# Mutating a nanobody against the S4 domain of tyrosine–tRNA ligase

The target is the S4 RNA-binding domain of tyrosine–tRNA ligase from Rhizobium meliloti.

Target sequence: LGLLTLLVRAGLAASNGEARRHVQGGAVRINDDQVSDERRVIGSGDVTGDGVIKLSLGKKKHLLVRPV

Starting nanobody, numbered sequentially rather than by an antibody scheme: DVQLVESGGGLVQPGGSLRLSCAASGFTSSINMMGWFRQAPGKEREFIGAIFTNDGRTYYAVSEKGRFTISRDNSKNTLYLQMNSLRPEDTAVYYCAASTSRIIIIGVPSEYDYWGQGTLVTVSS

A model of the two together, with the target as the first chain:
Amino acid sequence: LGLLTLLVRAGLAASNGEARRHVQGGAVRINDDQVSDERRVIGSGDVTGDGVIKLSLGKKKHLLVRPV
Amino acid sequence: DVQLVESGGGLVQPGGSLRLSCAASGFTSSINMMGWFRQAPGKEREFIGAIFTNDGRTYYAVSEKGRFTISRDNSKNTLYLQMNSLRPEDTAVYYCAASTSRIIIIGVPSEYDYWGQGTLVTVSS
């Protein structure tokens, strides 16, 4: 699952272009680590001990993602 | 298909407790997550919490302050929401929802494939 698609699906961006601008602007974090590569792929390797992946946009918008 | 039916709503005084139920029927083996949402008049639907069917792990909205507990009875395909210390601002229609997706963004309504029709909870003296 691509990072840009995930941001749009999560409602954190209205389009892939907006999602790309957020990533390039340094606003996107996965598990609190900033991600600058818009081509990042999100999967089971990103799951933490809580069974989830934390997706963040800025300081206030956080969502949990769980692969099953 | 899956059908979800909520029950247990009603009028309750502030400080009271209420237990909501959600009966799932149909092709329930495809469900990977069930959750509770609520919607107060004039407000957007608000995520309360969810439970994963494979391991029973629960996740609650960040704003949840520990008054609500989600549980599930696998033998009856029934999801529960125990609500304690109820307040007037808890007045809302409460919805049960289910997702069959293999990758789920918790708390996003569009991620849930099936929804109940809701049960009204009114907290008032």

All structures and outcomes described here are computed predictions of the binding interface, not measurements.

1. The first mutant carries R57K in CDR2, where the nanobody's Arg57 hydrogen-bonds to the backbone of target Asp50. Predicted binding comes out about level with the starting sequence, which remains the working design. Lys57 makes the same hydrogen bond, so either long, positively charged side chain seems able to fill this role.

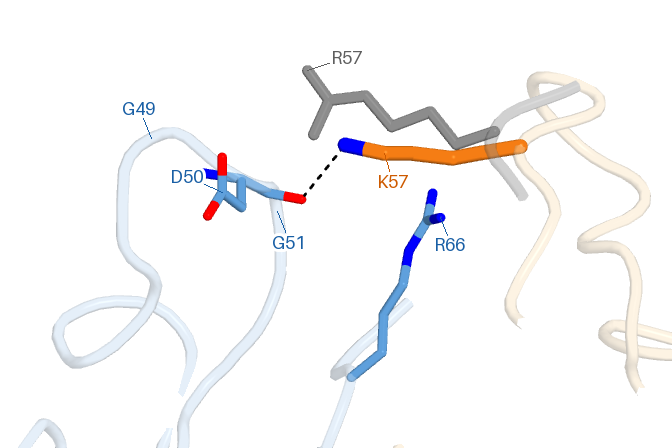
R57K beside target Asp50 and Arg66, with the old side chain in gray, the new one in orange and target residues in blue. Dashes in these pictures mark polar contacts in a single prediction; some don't hold up in repeat predictions, and the text doesn't count them.

2. R102L, S110E and E111S change CDR3 together. Arg102 pairs backbone to backbone with target Val68, Ser110 grazes target Arg9, and Glu111 rests against Arg9 in a salt bridge. Following these mutations, the complex shows impaired predicted binding, and they are dropped. The model cannot place the mutant reliably. Losing the salt bridge is a plausible cause, but the three effects cannot be separated.

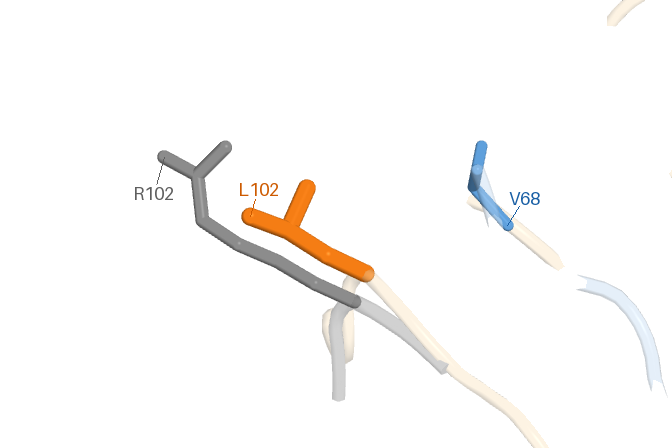
R102L with target Val68.

3. I104V shortens a CDR3 residue whose backbone hydrogen-bonds to that of target Arg66. The predicted change in binding is negligible, and Ile104 stays. Valine keeps the bond, probably because it involves only main-chain atoms and both β-branched residues suit an extended strand.

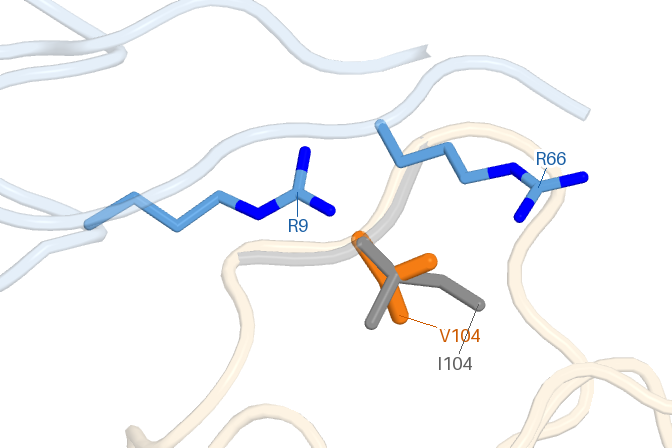
I104V with target Arg9 and Arg66.

4. Y59E in CDR2 is paired with R102I in CDR3. Tyr59 lies against target Val52 and hydrogen-bonds to Arg66 and the Asp50 backbone, while Arg102 pairs with the backbone of target Val68. This mutant is predicted to perform worse than the working design and is set aside. No dependable binding geometry emerges. Glutamate would remove the aromatic ring and bring negative charge near Asp50, though R102I may also contribute.

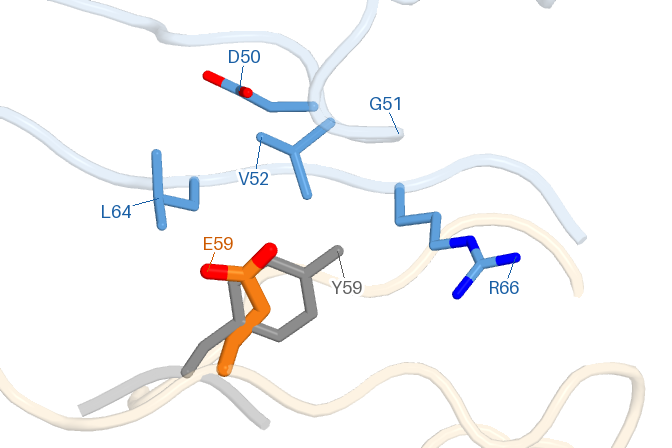
Y59E with target Asp50, Val52, Leu64 and Arg66.

5. S101R replaces a CDR3 serine that only brushes target Arg9 and Val68. Modelled binding shows a gain, and this mutant becomes the working design. Arg101 sits near target Arg9, a like charge that would ordinarily repel it, and the nanobody's Glu111 loses its packing against that residue. These contacts do not explain the improvement.

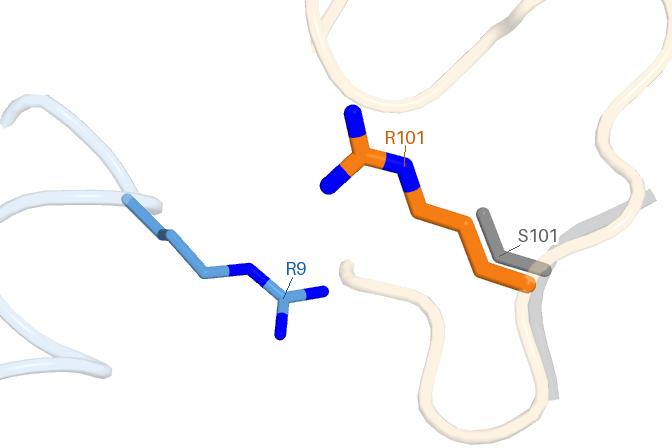
S101R with target Arg9.

6. N32E in CDR1 comes with I106M in CDR3. Asn32 rests on target Val68, and Ile106 meets target Leu64 through both packing and a backbone hydrogen bond. After these mutations, the complex shows weaker computed binding, so neither is kept. Met106 preserves the Leu64 contacts and also reaches target Arg66, but Glu32 is left with little hold on Val68. The cost may lie in that lost packing, or in exchanging a β-branched residue for flexible methionine.

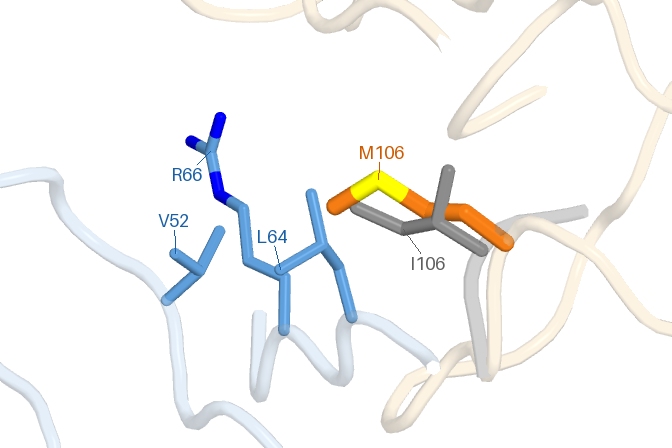
I106M with target Val52, Leu64 and Arg66.

7. R57K is now tested in the design carrying Arg101, where Arg57 still hydrogen-bonds to the backbone of target Asp50. The expected effect on binding is essentially none, and the working design stands. This time Lys57 only skims target Asp50 and Arg66, which suggests that the original hydrogen bond contributes little.

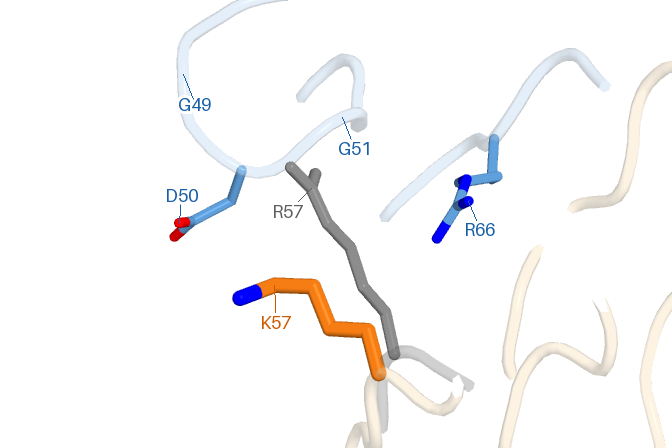
R57K with target Gly49, Asp50, Gly51 and Arg66.

8. I104V also returns in this background, with Ile104 still paired to the backbone of target Arg66. In the prediction, the mutant performs on par with the working design, so isoleucine remains. The backbone bond again survives, supporting the idea that isoleucine's extra carbon matters little here.

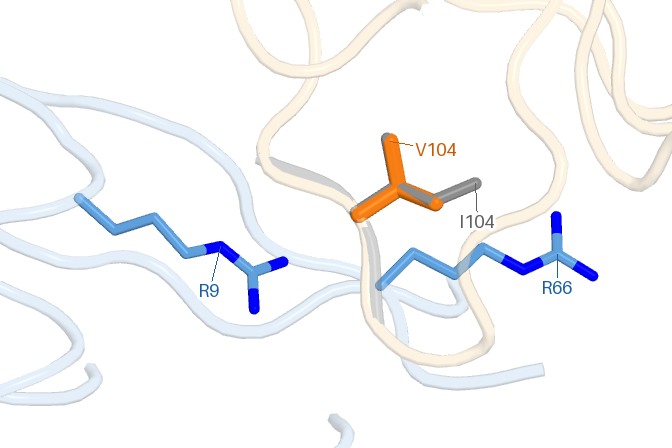
I104V beside target Arg9 and Arg66.

9. R57K is combined with T100I and G107Q in CDR3. Arg57 bonds to the backbone of target Asp50, whereas Thr100 and Gly107 have no consistent target contact. Predicted binding shows a large gain, and all three mutations enter the working design. Lys57 now forms a salt bridge with Asp50. Gln107 lies against target Leu63 and Leu64 and hydrogen-bonds to the Leu64 backbone, while Ile100 makes no lasting contact. Elsewhere, the nanobody's Met33 and Glu111 gain packing against target Arg66 and Arg9, respectively, while its Asn54 loses a hydrogen bond to Arg66 and its Ile105 loses contact with target Val65. Since R57K alone was neutral, the added surface of Gln107 is an attractive explanation, but no mutant isolates it.

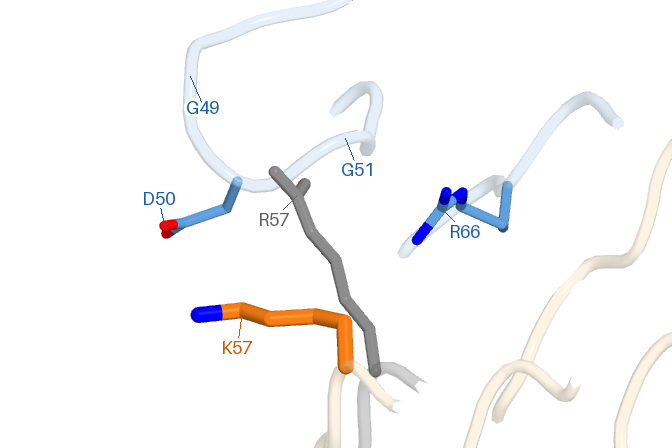
R57K near target Asp50 and Arg66.

10. M33A trims a CDR1 residue that leans on target Arg66, and D113N neutralizes a CDR3 residue with no regular target contact. Following this pair, the complex shows improved predicted binding, and both are carried forward. Neither new residue engages the target steadily. However, the nanobody's Asn54 regains its hydrogen bond to Arg66, its Tyr59 now packs against that arginine, and its Ile105 recovers target Val65. The smaller alanine may let CDR2 settle around Arg66, although the charge change could also matter.

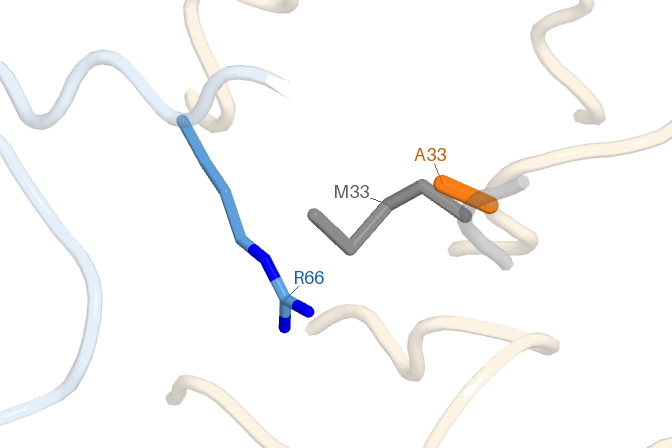
M33A with target Arg66.

11. F52A removes a CDR2 ring that contacts target Arg66 and Val68. Alongside it, Q107W replaces the glutamine that touches target Leu63 and Leu64 and bonds to the Leu64 backbone. The computed change in binding is a large decrease, and both are rejected. The model finds no convincing arrangement for the complex. Alanine could leave a gap, and tryptophan may be too bulky to replace the glutamine amide; either or both could be responsible.

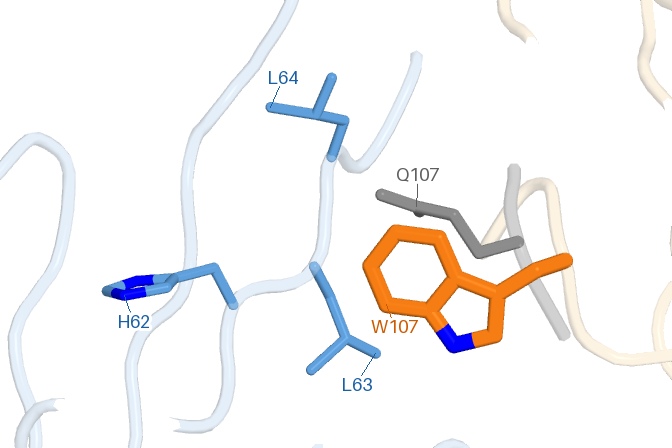
Q107W with target His62, Leu63 and Leu64.

12. F52L, R102G and V108I are made together. Phe52 covers target Arg66 and Val68, Arg102 pairs with the Val68 backbone, and CDR3's Val108 currently touches target Ala10. This mutant is predicted to perform far worse than the working design and is discarded. Leu52 keeps Arg66 but loses Val68, Gly102 retains the backbone bond, and Ile108 adds target Leu63. The nanobody's Tyr59 shifts its packing from target Arg66 to Leu64, and its Ile105 loses target Val65. Reduced coverage at position 52 and a loop loosened by glycine are both possible causes.

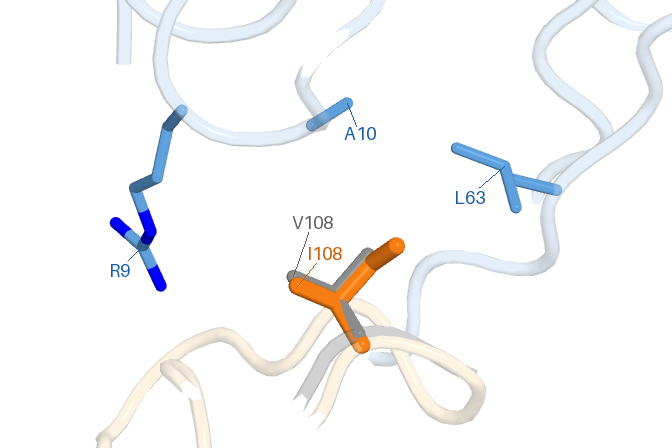
V108I with target Arg9, Ala10 and Leu63.

13. I105V, I106W and E111W reshape CDR3. Ile105 nestles among target Leu6, Arg9, Ala10, Leu63 and Val65. Ile106 touches target Leu64 and Arg66 and pairs with the Leu64 backbone, and Glu111 forms the salt bridge to target Arg9. Modelled binding shows a large loss, leaving the working design unchanged. Val105 reaches only Leu63 and Val65. Trp106 spreads over target Val52 and Leu64 through Arg66 but lacks the backbone bond. Trp111 trades the salt bridge for packing against target Leu1, Leu6 and Arg9 and a bond to the Arg9 backbone. The nanobody's Ser110 also bonds to that backbone, while its Tyr59 and Ile103 lose their bonds to the target's main chain. The added aromatic surface apparently cannot make up for the disturbed fit.

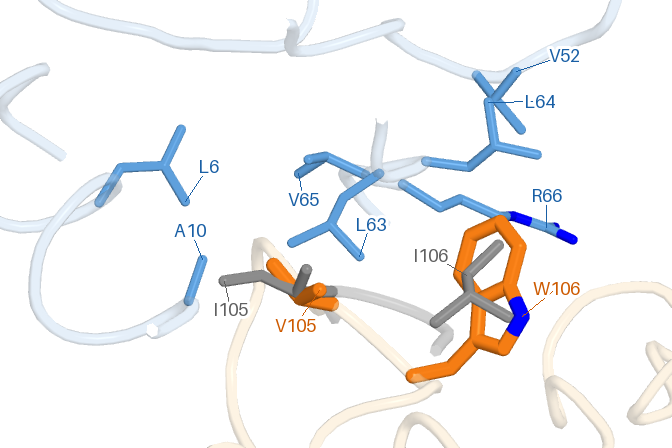
I105V and I106W with target Leu6, Ala10, Val52 and Leu63 through Arg66.

14. F52Y and D55T in CDR2 accompany I103V in CDR3. Phe52 contacts target Arg66 and Val68, and Asp55 forms a salt bridge with Arg66. Ile103 touches target Leu1 and Pro67 and bonds through its backbone to target Arg9. With these mutations, the complex shows severely impaired predicted binding, and none is retained. Its geometry is too uncertain to assign contacts. Threonine cannot preserve the salt bridge, which is a likely cost, but the added hydroxyl and the shorter valine may also hurt.

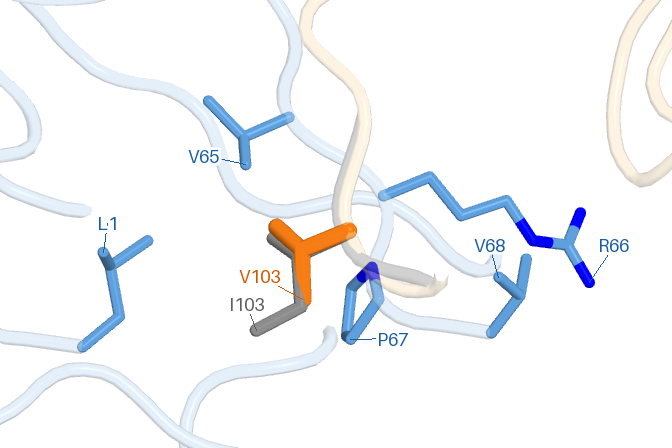
I103V with target Leu1 and Val65 through Val68.

15. T53S alters a CDR2 residue without a stable target contact, and R101P replaces the CDR3 arginine near target Arg9. The predicted change in binding is a steep decrease, so both are dropped. Ser53 remains unengaged, Pro101 only grazes target Val68, and the nanobody's Phe52 loses its packing against Val68. Proline's constrained backbone may distort the approach to the CDR3 strand, though T53S could also unsettle neighboring Phe52.

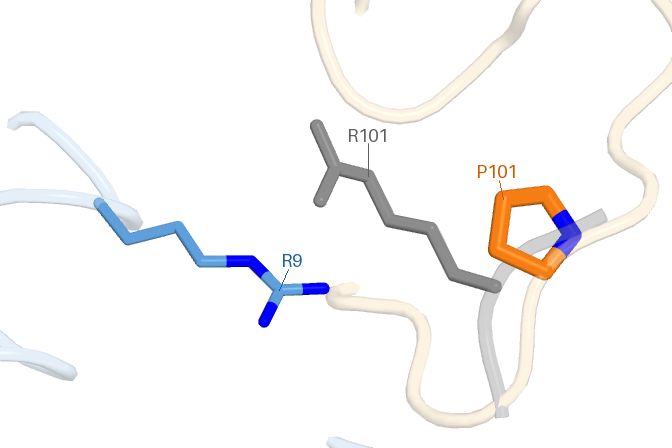
R101P with target Arg9.

16. I105R changes only the CDR3 residue seated among target Leu6, Arg9, Ala10, Leu63 and Val65. The mutant is predicted to perform far worse than the working design and is not adopted. No trustworthy bound structure results. The likely reason is that a long, positively charged side chain is poorly suited to a mostly hydrophobic pocket bordered by another arginine.

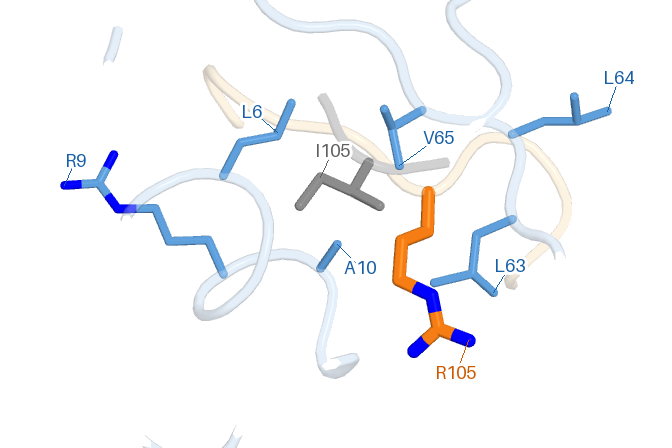
I105R with target Leu6, Arg9, Ala10, Leu63 and Val65.

The best design overall is mutant 10, which carries M33A, R57K, T100I, S101R, G107Q and D113N. Its interface is modelled with confidence, and it is predicted to bind far better than the starting nanobody.

Final sequence: DVQLVESGGGLVQPGGSLRLSCAASGFTSSINAMGWFRQAPGKEREFIGAIFTNDGKTYYAVSEKGRFTISRDNSKNTLYLQMNSLRPEDTAVYYCAASIRRIIIIQVPSEYNYWGQGTLVTVSS

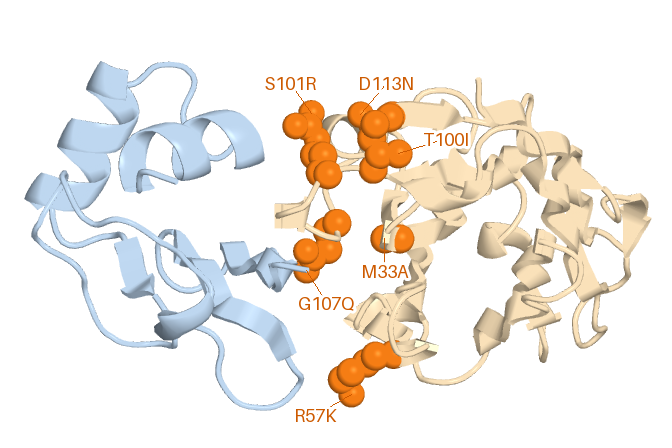
The final complex, with the target in pale blue, the nanobody in pale orange and side chains that differ from the start as orange spheres.

For this target, the predictions favor an extended CDR3 whose positions 102, 104 and 106 pair with the backbone of target Val68, Arg66 and Leu64. Isoleucine at 105 fills the hydrophobic pocket between the target's helix and strand, while position 104 accepts isoleucine or valine. The favored design also has hydrophobic residues at 103 and 106, a glutamine at 107 that both packs and hydrogen-bonds, and a glutamate at 111 facing target Arg9. Arginine is preferred to serine at 101, for reasons the contacts leave unclear.

In CDR2, the predictions favor surrounding target Arg66 with aromatic Phe52 and Tyr59, polar Asn54 and acidic Asp55, with a basic residue at 57 near target Asp50. The clearest thing to avoid is arginine at 105. Replacing Phe52 or Tyr59, removing the acids at 55 or 111, and putting proline, glycine or tryptophan at the tested CDR3 positions also go with weaker predicted binding, although each was tried only alongside other mutations.